The nanobody covered a surface of a bacterial DUF985 domain-containing protein where strands, loops and a little helix presented a mix of tyrosines, charged side chains and small hydrophobic patches.

Target: MDFKTPSIKELFASLDLEPHVEGGYYRRTYQSDNMVTTTGGQRYRMTSIYYLWTKDSPIGHFHLNHSDIVHYYHLGDAIAYSLIFPDGTLETIMMGSDVVAGECLQLHVPGGVWKASRLMVGSTGFGLISEAVSPGFDYADMQLGDRQKLSARFPEHSVLVEKLTRG

Starting nanobody: QVQLVESGGGLVQAGGSLRLSCAASGYTSSIIEVGWFRQAPGKEREGVAAMMVLSGSALYADSVKGRFTISRDKGKNTVYLQMDSLKPEDTATYYCAALVFPKGQPGKRHWGQGTQVTVSS

Predicted structure:
Amino acid sequence: MDFKTPSIKELFASLDLEPHVEGGYYRRTYQSDNMVTTTGGQRYRMTSIYYLWTKDSPIGHFHLNHSDIVHYYHLGDAIAYSLIFPDGTLETIMMGSDVVAGECLQLHVPGGVWKASRLMVGSTGFGLISEAVSPGFDYADMQLGDRQKLSARFPEHSVLVEKLTRG
Amino acid sequence: QVQLVESGGGLVQAGGSLRLSCAASGYTSSIIEVGWFRQAPGKEREGVAAMMVLSGSALYADSVKGRFTISRDKGKNTVYLQMDSLKPEDTATYYCAALVFPKGQPGKRHWGQGTQVTVSS
């Protein structure tokens, strides 16, 4: 049986993806029944989502989460990640299906790391992943990157920050 | 099923204020996020504000930050959108939305029928 790459329309219909207030398309797929106590209050032990980049929403802008996040590549075009660690170290990682070429299928981002992403140009015009977040996702644990503050903190990365922040 | 009923829309002059309300009924214990979206004629529906039920933490679209406030009545299943310093560009149909996550099922967003907000110059 041969697999076909679905169209964006087929993905939206089959996965029930919805727009998010910050942009992009997602759907929460799992939420633990159990709670854990954090310094910020109660959280679900784990949550997960589908997340989709498209040509019209190709950038996941810099943000920080206090929780650990594991990303799982599913299909589509490659996704370039930029991670800025608290000490200013920059790591760039390509997620995608070409494992032989060094694209990764899983990406682990610890809490406290600034993360941005970009859909690479390819044949499908979309990228689909899942994110597992533990402790479970809550807006209280997320900080959106401010261009001026982030550039001031990481001046060696100011060009990258300018490209991957809203302003 | 969750049912959402918006109210509080209307006509207002630029610079004015409105407060939208959204009453939630049905199986509301599984609501994990509440929010407001809007759609102007000829445009796609866009997010305005969202609030996580568990933490009470909110997120706003850049176009409304500092002018709009989402809130929730803790004792009631009612969500509000306080809209201050209104501009003609805020003219749209506003929809209440609730993300519901029942045990053993994927999350699903439920929508109200919408309420019209018109801001005249």
């Amino acid at each position: 049986m041969d697999f076909k790459t679905p169209s964006i329309k087929e993905l939206f219909a089959s996965l029930d993806l919805e727009p998010h207030v910050e942009g992009g398309y997602y759907r929460r797929t799992y939420q633990s029944d159990n709670m854990v106590t954090t310094t910020g209050g109660q959280r679900y032990r784990m949550t997960s989502i589908y997340y989709l980049w498209t040509k019209d929403s190709p950038i996941g802008h810099f943000h920080l989460n206090h929780s650990d996040i594991v990303h799982y590549y599913h299909l589509g075009d490659a996704i370039a990640y930029s991670l800025i660690f608290p000490d200013g170290t920059l790591e760039t990682i390509m997620m995608g299906s070409d494992v032989v070429a060094g694209e990764c299928l899983q990406l682990h981002v610890p809490g406290g790391v600034w993360k941005a992403s970009r859909l690479m140009v390819g044949s499908t015009g979309f990228g689909l992943i899942s994110e597992a977040v533990s402790p479970g996702f809550d807006y209280a644990d997320m900080q959106l990157g401010d261009r001026q503050k982030l550039s001031a903190r990481f001046p060696e990365h100011s060009v990258l920050v300018e490209k991957l922040t809203r302003g | 099923q969750v049912q959402l009923v918006e109210s509080g829309g209307g006509l207002v002059q630029a610079g004015g204020s409105l407060r939208l309300s959204c009453a939630a009924s049905g199986y509301t214990s599984s609501i994990i996020e509440v929010g407001w979206f809007r759609q102007a004629p000829g445009k796609e529906r866009e997010g305005v504000a969202a609030m996580m039920v568990l933490s009470g933490s909110a997120l706003y679209a850049d176009s409304v930050k500092g002018r709009f406030t989402i809130s929730r009545d803790k004792g009631k299943n009612t969500v509000y959108l306080q809209m201050d310093s209104l501009k003609p560009e805020d003219t749209a149909t506003y929809y209440c939305a609730a993300l519901v996550f029942p045990k053993g099922q994927p999350g699903k967003r439920h929508w109200g029928q919408g309420t019209q907000v018109t801001v005249s110059s």

Every structure was modeled, and every verdict on binding was predicted from those models, not measured. Numbering runs sequentially along each chain rather than following an antibody scheme. Each variant made two replacements in the template, the best design so far, so outcomes belong to pairs.

The first variant was L59→F + P106→Q. In CDR2, L59 lay against target E22, Y139 and M142, while P106 in CDR3 touched target R27. In predicted binding, the pair was superior to the starting design, and it became the template. F59 added target V21 and L144, Q106 added target T29, and the binder's framework F37 met target H20 and V21. Broader packing probably helped.

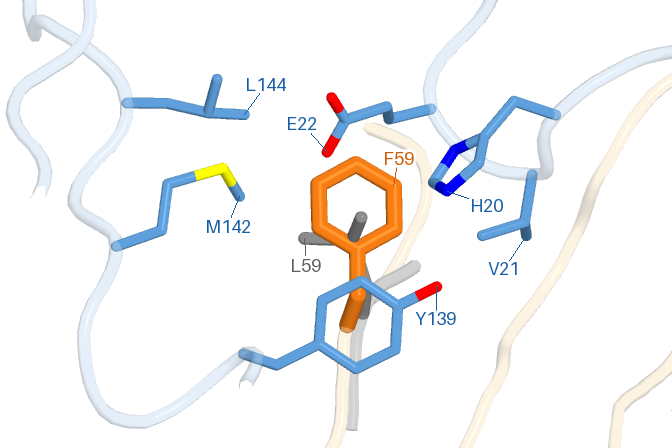
L59→F near target V21, E22 and Y139, with the old side chain gray, the new one orange and target residues blue. Here and below, any dashes link polar atoms that lie close in one sampled model; the text follows the consensus of the predictions, so the two can differ.

K103→R + R109→H changed CDR3, where K103 had no stable partner and R109 formed a salt bridge with target E18 and a hydrogen bond with target Y26. Compared with the template, which stayed, this binder showed essentially unchanged predicted affinity. R103 paired with target D33, and H109 hydrogen-bonded to target E18, so one salt bridge may have offset the loss of another.

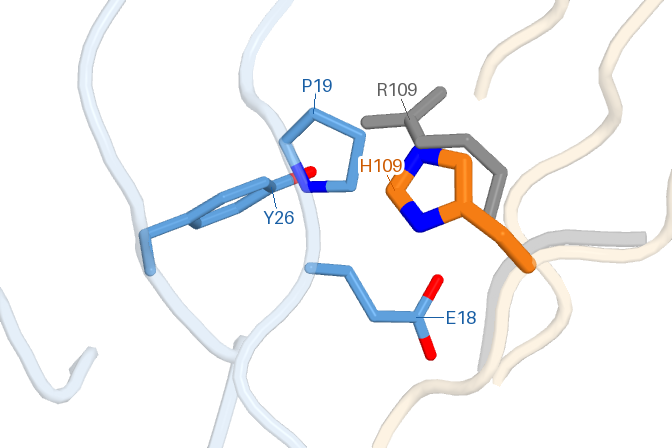
R109→H beside target E18, P19 and Y26.

S57→A + G107→D replaced a CDR2 serine hydrogen-bonded to target D138 and A140, and a CDR3 glycine whose backbone bonded to target R27 and R28. According to the prediction, the binder became far worse at holding the target. No reliable pose emerged, but alanine lacks the hydroxyl, and aspartate might have crowded the backbone pairing.

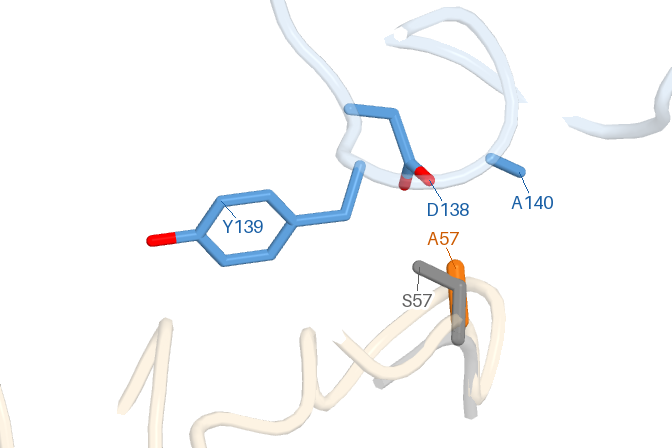
S57→A beside target D138, Y139 and A140.

S55→N + Q106→S altered a CDR2 hydrogen bond to target D138 and the packing against target R27 and T29. The pair was expected to weaken binding. N55 kept the bond and S106 made one to target R27, but contact with target T29 vanished, as did binder M52's with target F137. Looser packing was a plausible cause.

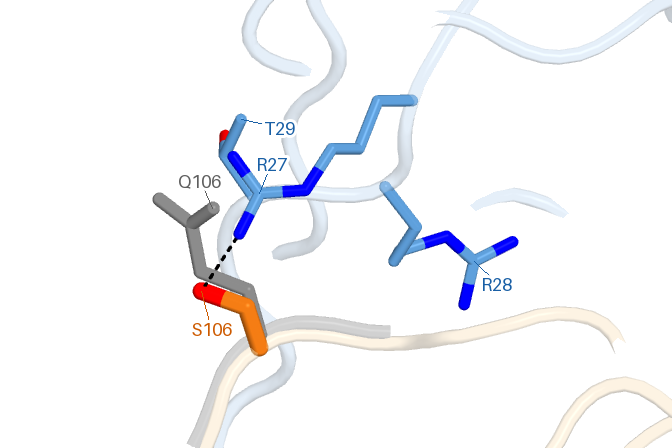
Q106→S beside target R27, R28 and T29.

Next came I32→D + A50→V. I32 in CDR1 touched target R28 and Q31, and A50 in CDR2 touched target V21 and Y139. Predicted affinity worsened. D32 gained a salt bridge to target R28 and V50 kept alanine's partners, but binder E33 lost its hold on target Y139. The new charge pair may not have repaid that loss.

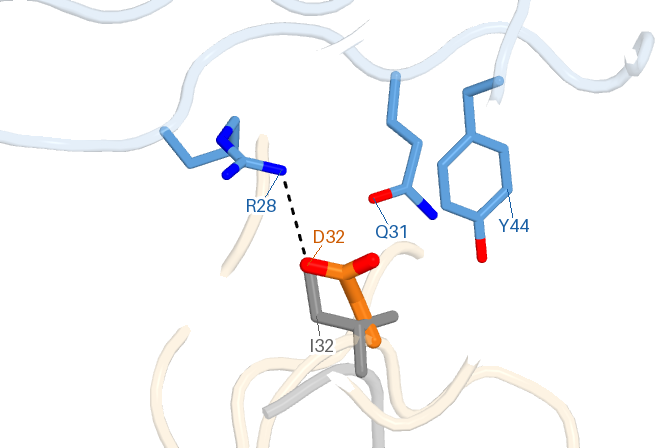
I32→D near target R28, Q31 and Y44.

A58→T + L99→Y replaced CDR2 and CDR3 residues that only grazed target Y139 and Y26, respectively. For binding the target, this variant was predicted to be superior to the template and took its place. T58 remained peripheral, whereas Y99 lay against target Y26 and R28 and hydrogen-bonded to the latter's backbone. Those contacts could explain the gain, though neither replacement was tested alone.

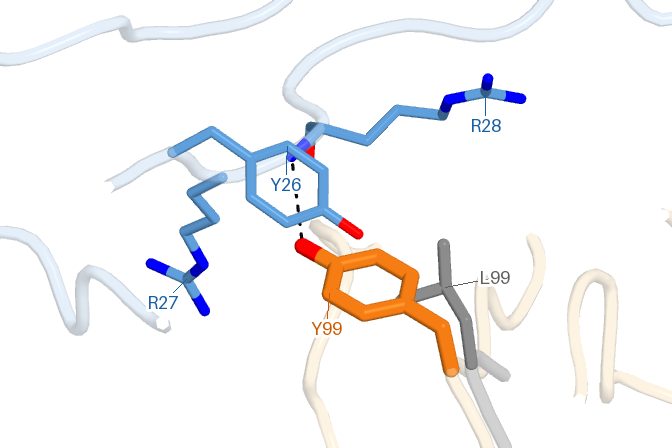
L99→Y beside target Y26, R27 and R28.

A50→M + S55→N revisited the alanine against target V21 and Y139 and the serine bonded to target D138. Relative to the template, the binder showed a loss of predicted affinity. N55 added a bond to the backbone of target Q42, but M50 lost target V21, and binder F37 left target H20 and V21. Methionine may have been too bulky here.

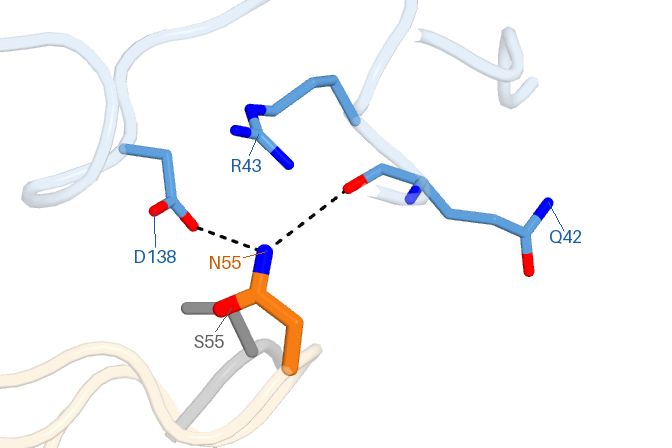
S55→N near target Q42, R43 and D138.

I32→Y + Y99→S changed two residues resting on target R28, with Y99 also touching target Y26. The prediction made this binder better at holding the target, and it became the template. Y32 packed against target R28 and hydrogen-bonded to target Y26, which S99 hardly reached. A tyrosine seemingly served this patch better from CDR1, perhaps with the small serine making room.

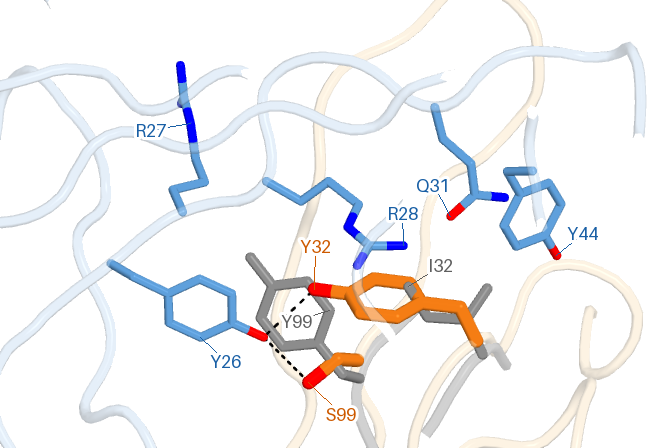
I32→Y + Y99→S around target Y26, R28 and Q31.

Y32→D + F59→A removed that tyrosine from target Y26 and R28, along with the ring against target V21, E22 and Y139. This was expected to weaken binding greatly. D32 formed a salt bridge with target R28, but A59 reached only target Y139, and binder F37 lost target H20 and V21. Charge pairing apparently could not replace aromatic packing.

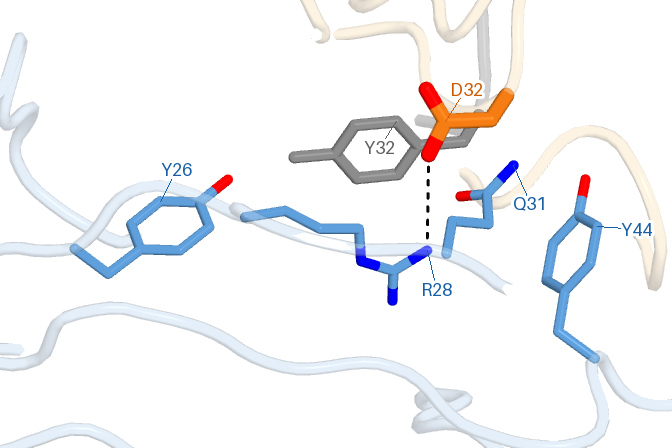
Y32→D near target Y26, R28 and Q31.

Then came L54→K + S57→I in CDR2. L54 nestled against target M35, R43 and Y44, and S57 bonded to target D138. Predicted affinity fell sharply. K54 lost target R43, possibly through repulsion between positive charges, while I57 kept serine's packing but had no hydroxyl for the hydrogen bond.

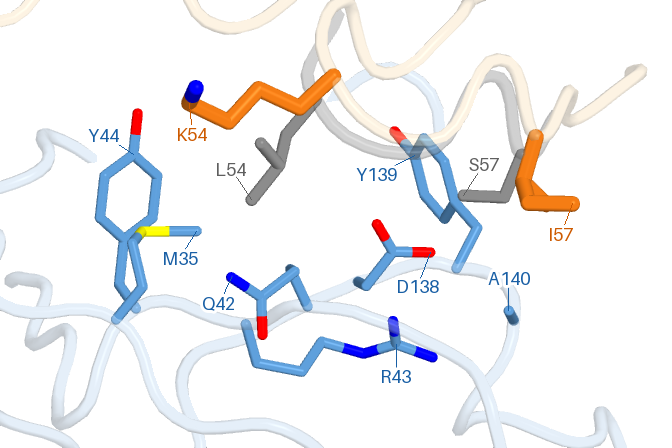
L54→K + S57→I near target M35, R43, Y44 and D138.

S55→F + S57→D replaced both serines that hydrogen-bonded to target D138. In modeled binding, the result was far inferior to the template. There was no trustworthy pose to inspect, although losing both hydroxyls and placing a negative charge near the target's aspartate would plausibly be costly.

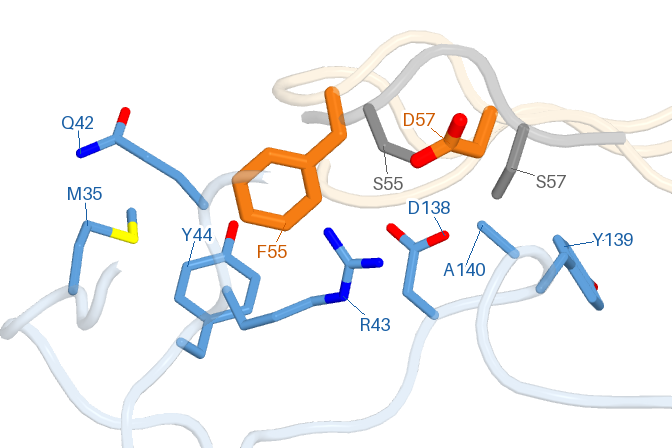
S55→F + S57→D near target R43, D138 and Y139.

L54→F + F59→M exchanged the hydrophobic residues on target M35, R43 and Y44 and on target V21, E22 and Y139. Against the template, the binder showed lower computed affinity. F54 traded target R43 and Y44 for Q42, and M59 lost target V21, suggesting that shape mattered as well as hydrophobicity.

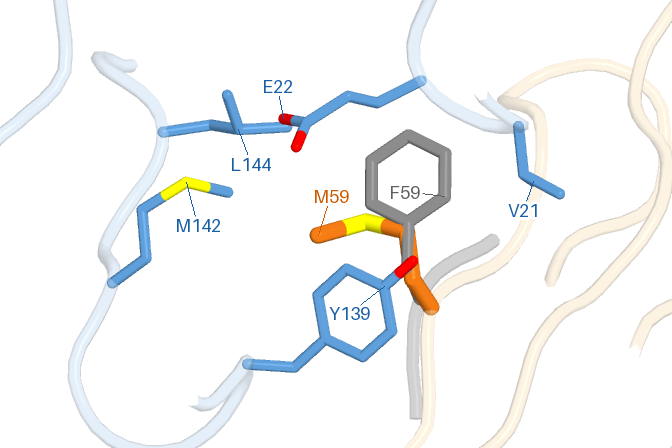
F59→M beside target V21, E22 and Y139.

Y32→D + F59→L replaced the ring on target Y26 and R28 and the ring on target V21, E22 and Y139. By the prediction, the binder became much worse at holding the target. L59 kept those three partners and added target M142, while D32 paired with target R28 but lost Y26. That loss, and binder F37's retreat from target H20 and V21, may have outweighed the gains.

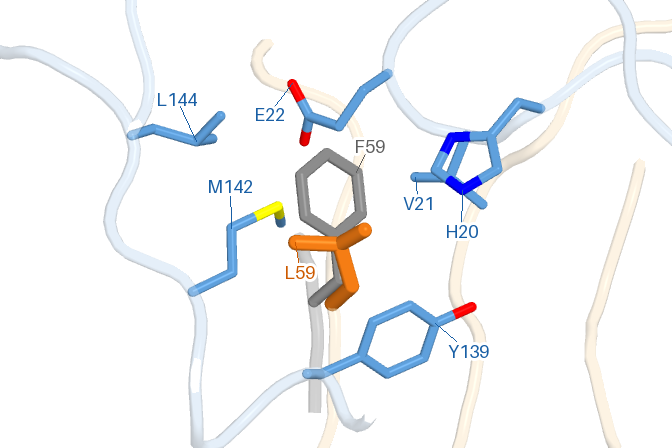
F59→L among target V21, E22, Y139 and M142.

Y32→R + R109→V changed the residues hydrogen-bonded to target Y26 and to the backbone of target P19. The pair was expected to weaken binding severely. Both bonds disappeared, with R32 turning to target Q31 and Y44 and V109 merely touching target E18. The positive charge of target R28 may have repelled the incoming arginine.

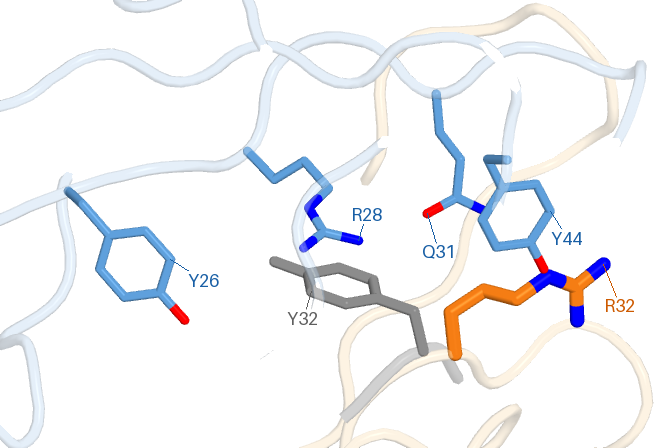
Y32→R near target Y26, R28, Q31 and Y44.

Y32→S + S57→A followed, at positions bonded to target Y26 and D138, respectively. Modeled affinity dropped steeply. S32 bonded to target Q31 instead and no longer covered target R28, while A57 kept only its packing on target Y139 and A140. Losing the ring and both original bonds probably contributed.

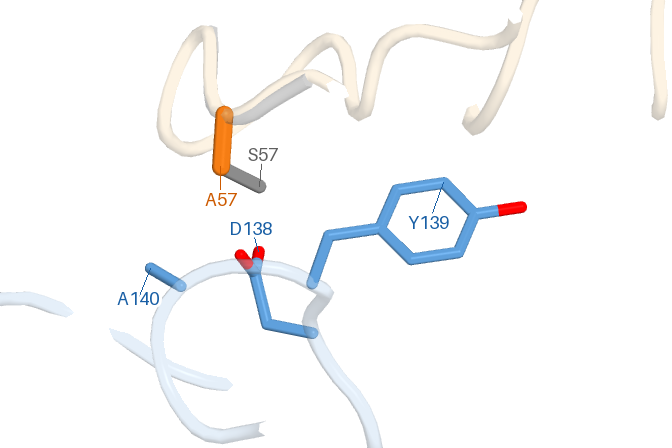
S57→A next to target D138, Y139 and A140.

F59→L + R109→L replaced the ring on target V21, E22 and Y139 and the arginine at target E18 and P19. For target binding, the variant was predicted to be far inferior to the template. L59 lost target V21, L109 touched target P19 without bonding to it, and binder W111 lost its hydrogen bond to target E18. Weaker attachment along this stretch was the likely cost.

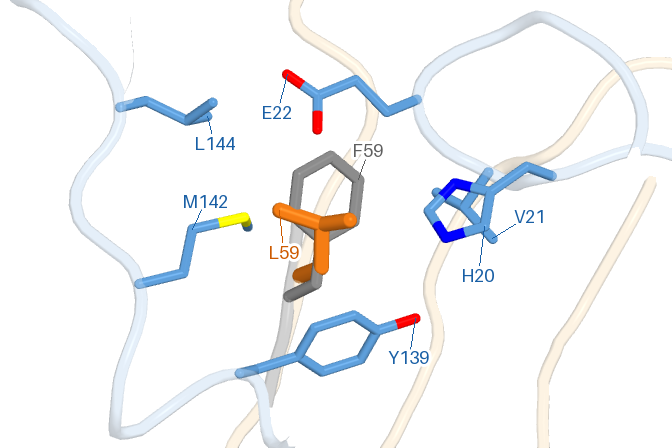
F59→L near target V21, E22 and Y139.

L54→F + R109→T altered the contacts with target M35, R43 and Y44 and with target E18 and P19. Compared with the template, the binder showed reduced predicted affinity. F54 again settled on target M35 and Q42, and T109 touched only target E18. The ring may have fitted poorly, and threonine was probably too short to reach the backbone of target P19.

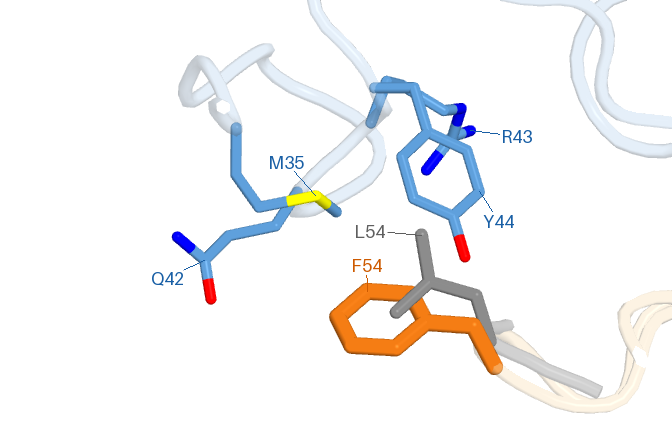
L54→F among target M35, Q42, R43 and Y44.

Y32→R + R109→Y swapped the tyrosine at target Y26 and R28 with the arginine at target E18 and P19. According to the prediction, this made the binder far worse at holding the target. The model gave no dependable pose, so contacts could not explain the result.

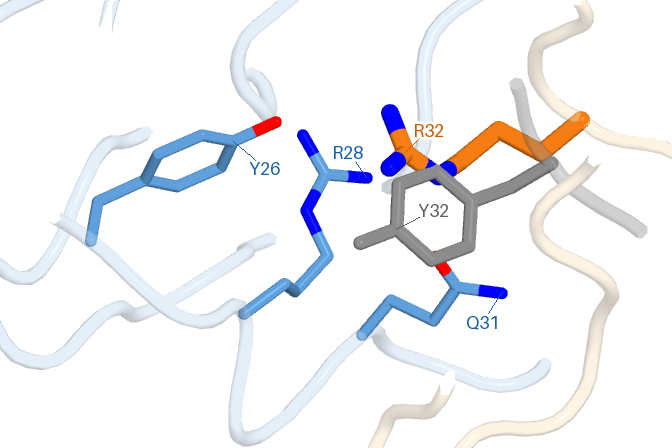
Y32→R beside target Y26, R28 and Q31.

The best design overall was the template carrying I32→Y + A58→T + L59→F + L99→S + P106→Q. It had a confidently modeled interface and was predicted to bind far better than the start.

Final nanobody: QVQLVESGGGLVQAGGSLRLSCAASGYTSSIYEVGWFRQAPGKEREGVAAMMVLSGSTFYADSVKGRFTISRDKGKNTVYLQMDSLKPEDTATYYCAASVFPKGQQGKRHWGQGTQVTVSS

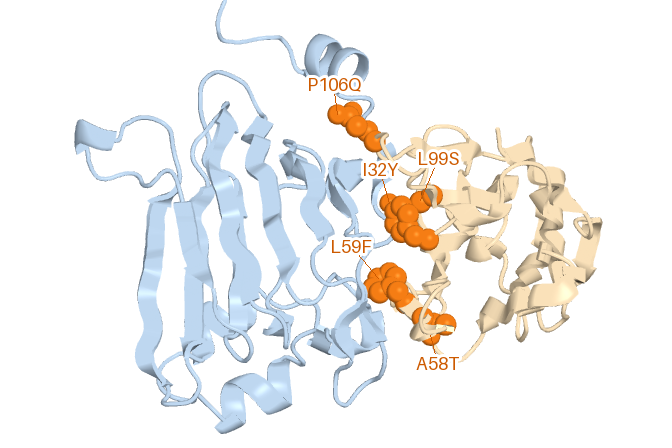
The final complex, with the target pale blue, the binder pale orange and side chains that differ from the start as orange spheres.

With the caution that no replacement was tested alone, the predictions favored two aromatic anchors on the binder. One was tyrosine at 32 against target Y26 and R28, accompanied by a small serine at 99, and the other was phenylalanine at 59 across target V21, E22 and Y139. Elsewhere in CDR2 they favored a small alanine at 50, leucine at 54 against target M35, R43 and Y44, and serines at 55 and 57 offering hydroxyls to target D138. Binder E33 and M52 also gathered around target Y139, while framework F37 covered target P19 to V21.

In CDR3, the favored design laid F101, Q106 and the backbone of G107 along the target strand from R27 to Q31. Binder position 109 seemed to need a side chain that could hydrogen-bond near target E18 and P19. Arginine did so, and histidine was tolerated alongside K103→R.

The predictions disfavored variants with a charged or small residue at binder position 32, extra bulk at 50 or 55, lysine or phenylalanine at 54, no ring at 59, or a hydrophobic residue at 109. Every variant that gave up the serine at 57 was predicted to bind far worse, and a new salt bridge to target R28 never came with a predicted gain.